User: The target is the (S)-ureidoglycine aminohydrolase cupin domain-containing protein from Nocardioides.

Target sequence: MARQPTILEPVCTRGTPETQGDTPVNTAHFDDVAWPEAEPIADERVVSGSPQANTVVLYKDEHSELGLWQISPGEFTTVHQGYVESVTIASGRGRLVHDDGTVIELGPGSVAVLEEGWAGRWVVEETIVKSYAVITVGA

Starting minibinder: NFDYVISVFLARSDYRMAMRKVRKAGISPGDVRIRFENGRHIFSFRDKSDFVEVRFLIIRLLR

A model of the two together, with the target as the first chain:
Amino acid sequence: MARQPTILEPVCTRGTPETQGDTPVNTAHFDDVAWPEAEPIADERVVSGSPQANTVVLYKDEHSELGLWQISPGEFTTVHQGYVESVTIASGRGRLVHDDGTVIELGPGSVAVLEEGWAGRWVVEETIVKSYAVITVGA
Amino acid sequence: NFDYVISVFLARSDYRMAMRKVRKAGISPGDVRIRFENGRHIFSFRDKSDFVEVRFLIIRLLR
Repeated sequence: MARQPTILEPVCTRGTPETQGDTPVNTAHFDDVAWPEAEPIADERVVSGSPQANTVVLYKDEHSELGLWQISPGEFTTVHQGYVESVTIASGRGRLVHDDGTVIELGPGSVAVLEEGWAGRWVVEETIVKSYAVITVGA
Repeated sequence: NFDYVISVFLARSDYRMAMRKVRKAGISPGDVRIRFENGRHIFSFRDKSDFVEVRFLIIRLLR
């Protein structure tokens, strides 16, 4: 039996405390996130540039993951499979282009909900930092 | 019984990276079943915590 469910504890079941000093729990400030090493977007999904992504998970349970995401300039495709995502943009600039041609401009303060099955691409012009909530759907 | 199932479309390089991350997470070959059907990779687990861990690592990989 799991002494500690994997989704609840490893990095950030309730989030790893950031550099918040004496404020425990799942908090962060966009200006001082300790980003892990960036990872490239897979070549097959890249349309242009060399976008690199970083993730900090603040909370995770069996159904959801909440955290911060950073993406460097470039253009790449994505498909949301089995989850809905709420996105709040803290900084950066770019746009989301849905496969149906719909365009959502992104900048500080933008909020978008990308429903299950959303397919399109990110066009990142200035490194974007977002707060995200992923909720799995189905079953 | 491998009752916890993930069905997902993965391009070849995404699949290779996902498997690297699965192995790095310490999930042994005997703890996951994988098949390829109709363009989708199907991962089956008997351990719920393994299933949840892999589900989210794939989500993070593909977004």

Reply: All structures and outcomes here are computed predictions, not experimental measurements.

User: If the binder were made with M17→R and F56→H, would it lose grip on the target?

Reply: No, its predicted grip tightens, and this becomes the baseline. In the binder's first helix, M17 has no steady contact, while arginine hydrogen-bonds to the backbone of target P40. In the second helix, histidine touches less of the target than F56 but adds hydrogen bonds to target E65 and the D61 backbone. Polar groups probably suit this charged surface, though either change could carry the gain.

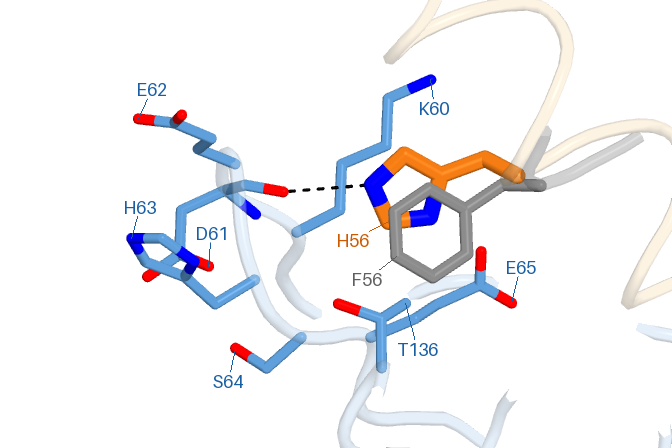
F56→H near target K60, D61 and E65, with the old side chain gray, the new one orange and target residues blue. These views use one predicted model apiece and draw its polar contacts as dashes; the description keeps to bonds found in a majority of the models.

User: Before I order V8→E with R17→Y, does that hurt binding?

Reply: Yes, predicted binding suffers badly, so the baseline stays. Binder V8, in the first strand, rests against target Q81, and binder R17 bonds to target P40. The variant cannot be placed reliably on the target, so its contacts offer no explanation.

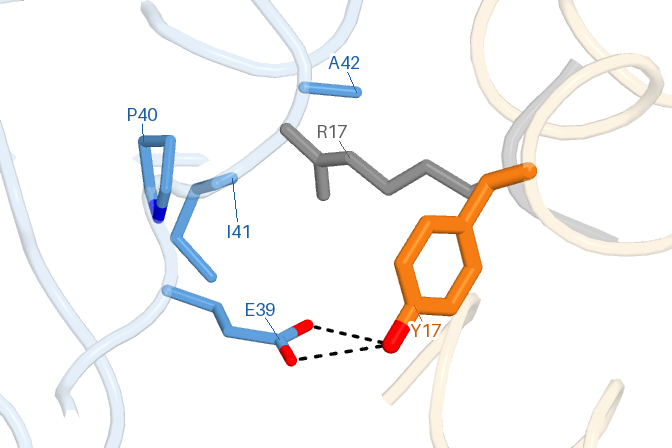
R17→Y beside target E39, P40, I41 and A42.

User: Would you expect S13→N and R63→Q to loosen the binder's hold?

Reply: No, the predicted hold is about the same, and neither is kept. In the first helix, asparagine preserves serine's hydrogen bonds to target E44. At the binder's tail, glutamine gives up a salt bridge to target E85 but replaces a like-charge encounter with target K130 by a hydrogen bond, possibly an even trade.

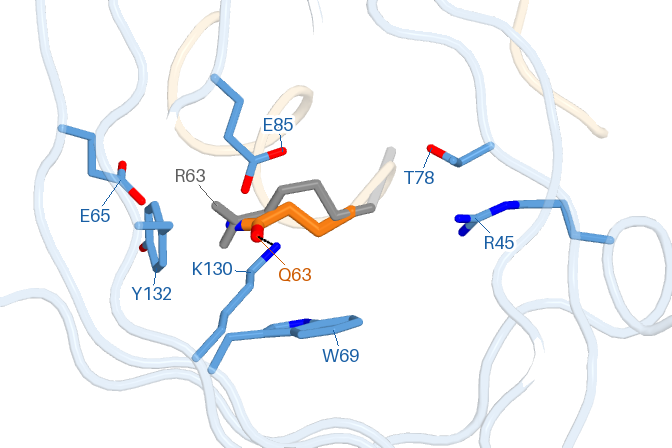
R63→Q among target W69, E85, K130 and Y132.

User: How does binding shift, if at all, with A11→I and R63→K?

Reply: It shifts sharply downward in the prediction, and the baseline stands. In the binder's loop, isoleucine reaches target R45 as well as E44, but binder S13 loses its backbone bond to E44 and binder D14 its salt bridge to R45, perhaps through crowding. Lysine touches target W69 instead of Y132 and loses the E85 salt bridge, without glutamine's bond to K130. Either change could be responsible.

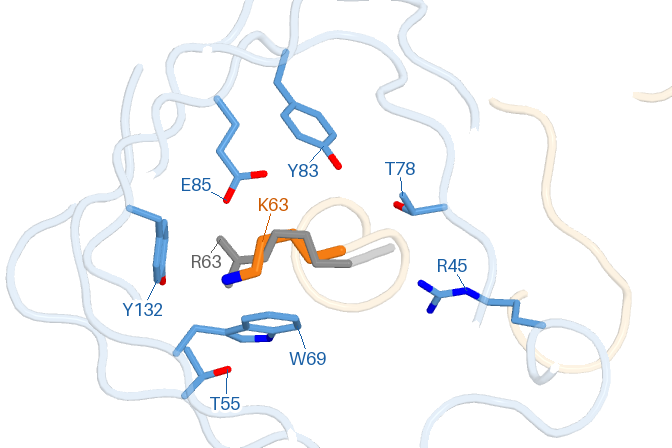
R63→K near target R45, W69, E85 and Y132.

User: Would a variant with R60→N and R63→Y lose grip?

Reply: Yes, its modelled grip loosens greatly, so both are dropped. The baseline's arginines at 60 and 63 form salt bridges with target E65 and E85, respectively. Removing both may cost too much charge pairing, but no trustworthy arrangement of the complex emerges to confirm that.

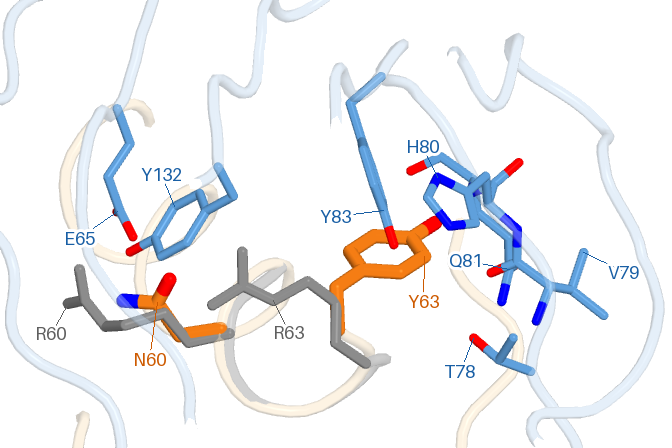
R63→Y and R60→N laid onto the baseline's pose, near target E65, T78, Y83 and Y132.

User: Before I put I59→V and R60→T on the order sheet, do they hurt binding?

Reply: Yes, computed binding suffers heavily, and the baseline remains. Both sit in the second helix. Valine still touches target Y83 and V134, as isoleucine does, but threonine only grazes target E65, losing arginine's salt bridge and its contact with target V57. Lost reach and charge seem the likelier cause, although the smaller valine may contribute.

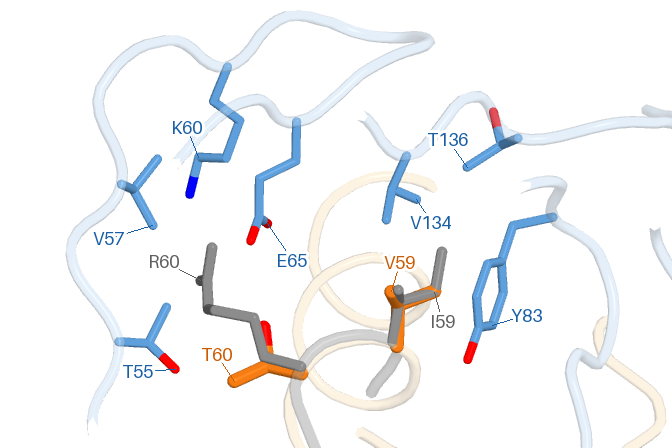
R60→T and I59→V facing target V57, E65, Y83 and V134.

User: Would you expect R16→K and L61→I to loosen the hold?

Reply: No, the expected hold is essentially unchanged, and so is the baseline. Binder position 16 has no lasting contact either way. Position 61 bonds to target R45 through its backbone, which isoleucine also supplies. Nearby, binder R17 trades packing against target P40 for a salt bridge with E39.

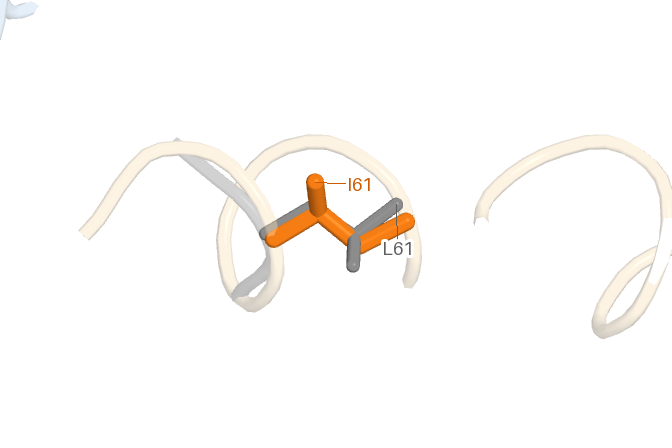
L61→I, with no target residue close enough to be drawn.

User: Can you tell me how binding shifts with A11→V and R63→Q?

Reply: Predicted binding shifts upward, making this the new baseline. Valine extends the loop's contact from target E44 to R45 while sparing the bonds lost in the A11→I trial. Glutamine again leaves target E85, lies against W69 and hydrogen-bonds to K130. Since R63→Q is neutral alongside S13→N, valine may matter more, but neither is tested alone.

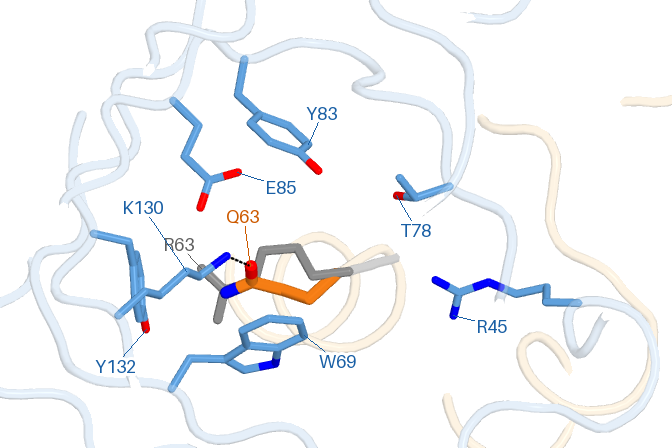
R63→Q surrounded by target R45, W69, E85 and K130.

User: If F2→W and R12→K were made, would the binder lose grip?

Reply: No, its predicted grip stays about the same, and neither carries forward. Binder position 2 makes no steady contact with either ring, and position 12 only brushes target E44 with either positive side chain.

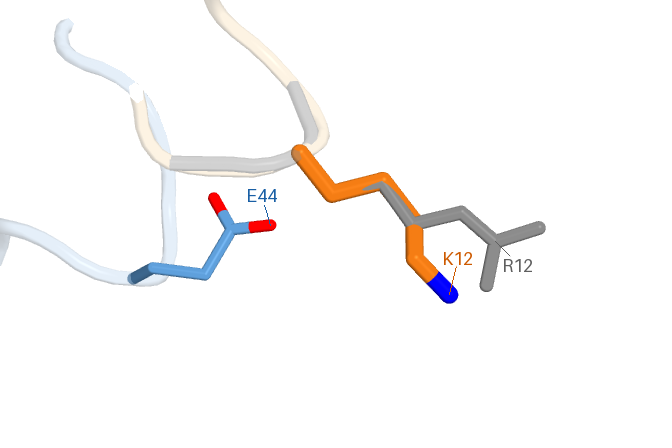
R12→K beside target E44.

User: Before I order F9→K with S13→N, does the pair hurt binding?

Reply: No, it is predicted to be essentially neutral, so the baseline holds. Binder loop position 9 bonds to target Q81 through its backbone, which lysine preserves. Asparagine keeps serine's bonds to target E44 and leans on it instead of A42. Binder R40 loses its bond to Q81 at no evident cost.

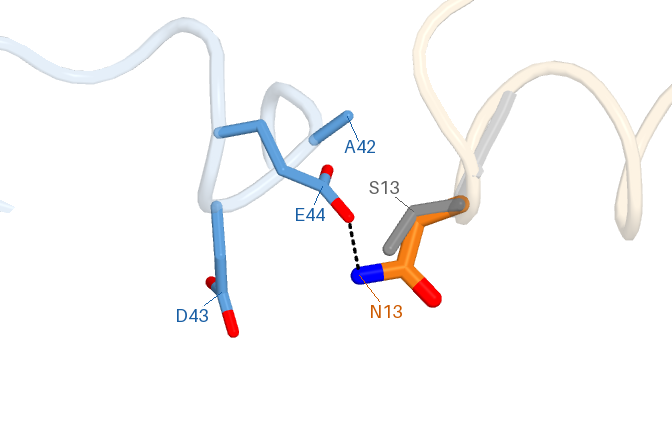
S13→N next to target A42, D43 and E44.

User: Would you expect S7→I and F9→K to weaken the hold?

Reply: No, the modelled hold is much the same, and neither is adopted. Binder position 7, in the first strand, has no steady contact before or after. Lysine again keeps the backbone bond to target Q81 while binder R40 lets go, suggesting the ring at position 9 is dispensable.

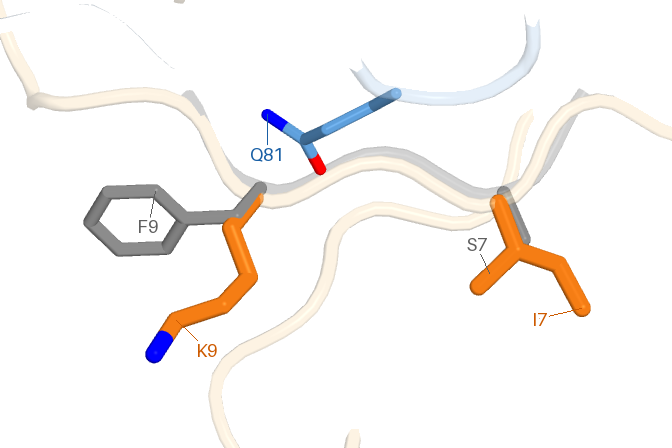
F9→K and S7→I near target Q81.

User: Does binding shift with S13→T and H56→R?

Reply: It hardly shifts in the prediction, leaving the baseline in place. Threonine retains serine's hydroxyl and its contacts with target A42 and E44. Arginine, like histidine, lies against target K60 and E65 and bonds to the D61 backbone. It lacks the hydrogen bond to E65 and brings positive charge near K60, both apparently tolerable here.

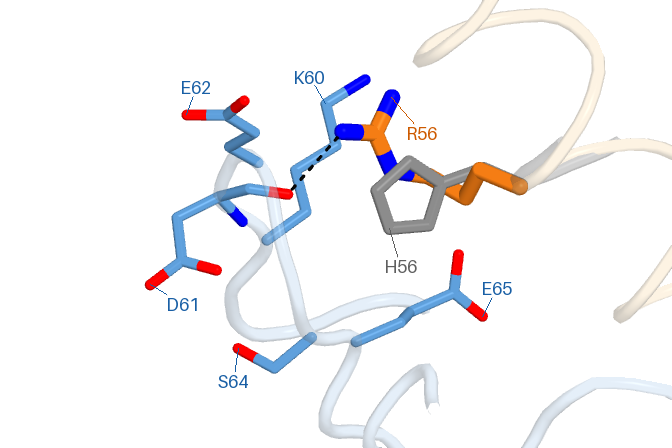
H56→R alongside target K60, D61 and E65.

User: Would the binder lose grip with V8→S and L62→Q?

Reply: Yes, its predicted grip loosens, so both are set aside. Serine scarcely reaches target Q81, where valine rests. Glutamine, at the end of the second helix, keeps leucine's backbone bonds to target R45 and T78 and adds a bond to Q81. However, binder R40 loses Q81 and binder S13 loses target A42. The new polar contact may not repay the lost packing.

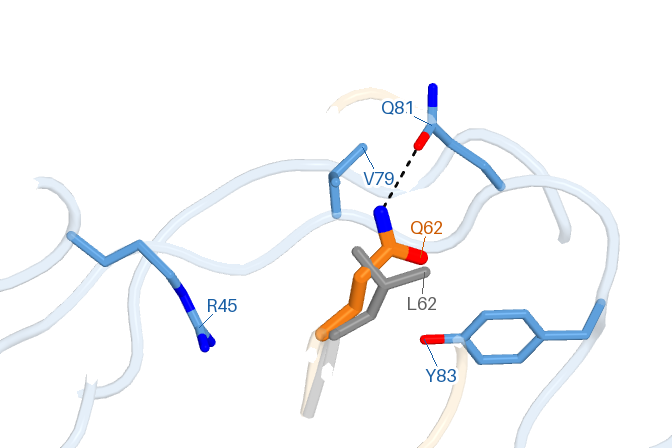
L62→Q near target R45, V79, Q81 and Y83.

User: Before F9→Y and R60→K go on the order sheet, do they hurt binding?

Reply: Yes, binding is predicted to suffer, and the baseline stays. Tyrosine preserves the backbone bond to target Q81. Lysine keeps the salt bridge to target E65 but loses arginine's packing against V57 and E65, and binder Q63 loses its bond to target K130. Charge alone therefore seems insufficient at binder position 60, though tyrosine's effect is not separated.

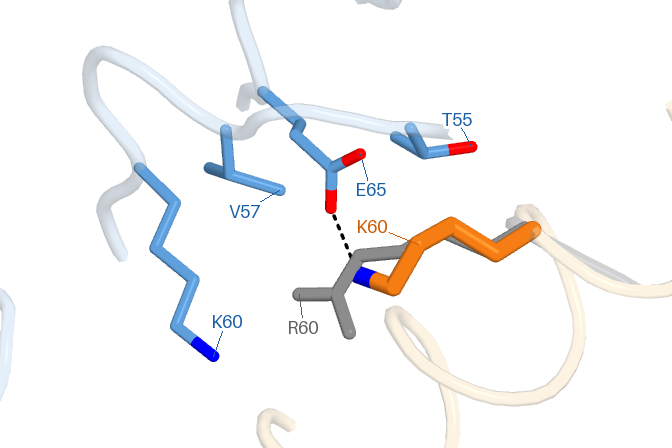
Binder R60→K facing target T55, V57, K60 and E65.

User: Would you expect R40→M and H56→G to loosen the hold?

Reply: Yes, the computed hold loosens, and neither is kept. In the binder's third strand, methionine cannot reproduce arginine's hydrogen bond to target Q81. Glycine strips away histidine's packing and its bonds to target D61 and E65. That is probably the greater loss, since the R40 bond also disappears in neutral trials.

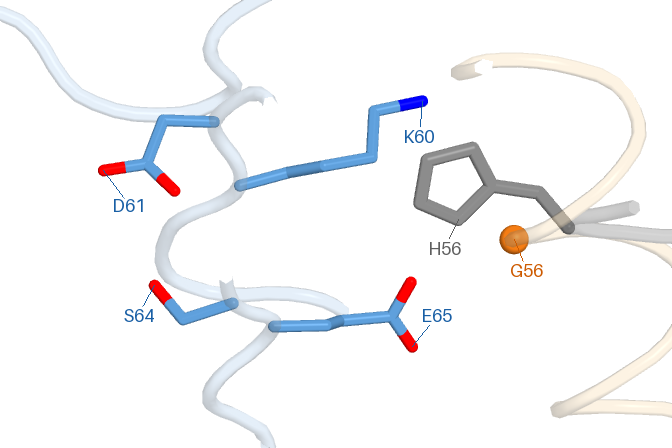
H56→G opposite target K60, D61, S64 and E65.

User: How does binding shift, if at all, with R17→H and L62→M?

Reply: It is predicted to shift downward, so the baseline is retained. Histidine bonds to target E39 in place of arginine's bond to the P40 backbone. Methionine keeps leucine's backbone bonds and adds contact with target Q81, while binder R40 loses its bond there. These contacts do not clearly explain the decline.

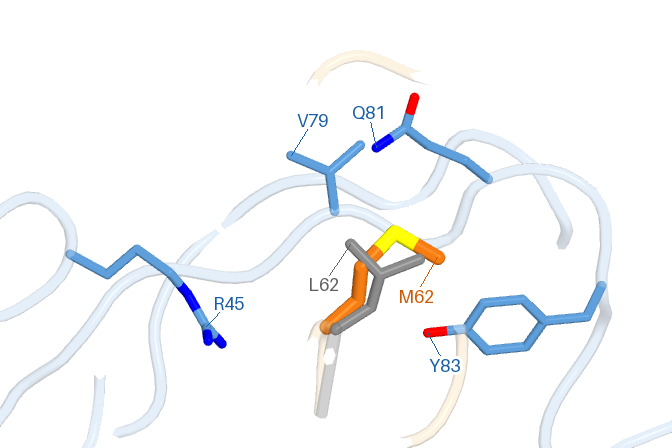
L62→M beside target R45, V79, Q81 and Y83.

User: If D3→N and R12→K were made, would the grip loosen?

Reply: No, the expected grip stays about the same, and the baseline is unchanged. Binder position 3, in the first strand, has no lasting contact whether charged or neutral, and lysine at 12, like arginine, merely skims target E44.

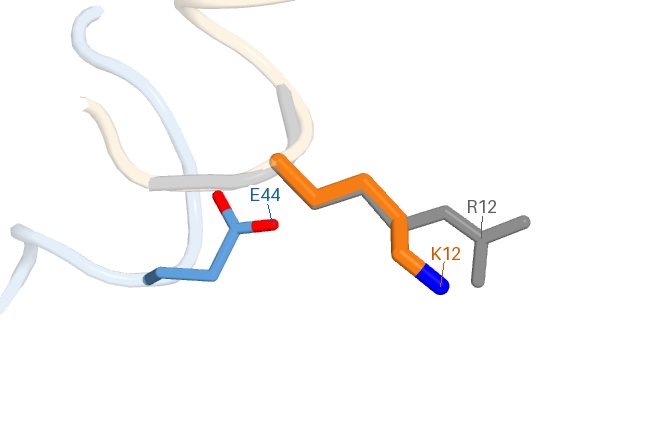
R12→K near target E44.

User: Which design comes out best, and what does this target want?

Reply: The best carries A11→V, M17→R, F56→H and R63→Q. It is predicted to bind far better than the start, with a confidently modelled interface.

Final sequence: NFDYVISVFLVRSDYRRAMRKVRKAGISPGDVRIRFENGRHIFSFRDKSDFVEVRHLIIRLLQ

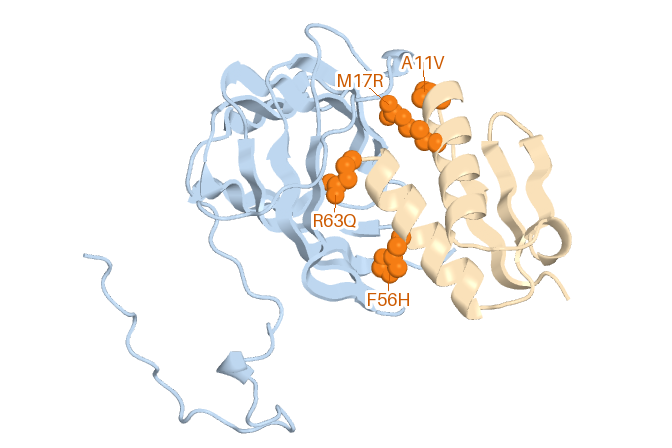
The final complex, with the target pale blue, the binder pale orange and side chains that differ from the start as orange spheres.

Because every trial pairs its changes, preferences at single positions are inferences. Along the binder's second helix, the predictions favor arginine at 60, which both pairs with target E65 and reaches V57. They favor a sizeable polar residue at 56, histidine or arginine, to bond with the target's D61 backbone, and keeping isoleucine at 59 against target Y83 and V134. The backbone of binder residues 61 to 63 holds target R45 and T78, and glutamine at 63 suits target W69 and K130.

Around the first helix, they favor a modest hydrophobic residue, valine, at binder position 11, a small hydrogen-bonding residue at 13 for target E44, and arginine at 17 for the target's P40 backbone. Binder D14 and K21 pair with target R45 and E39, but are never varied.

The predictions disfavor shortening binder R60 or emptying position 56. Variants with a polar residue at 8, a replacement for L62, isoleucine at 11, a ring at 17, or lysine or tyrosine at 63 also fare worse. Binder positions 2, 3, 7, 9, 12, 16 and 61, which contact the target little or mainly through backbone, tolerate the changes tried but show no predicted gain.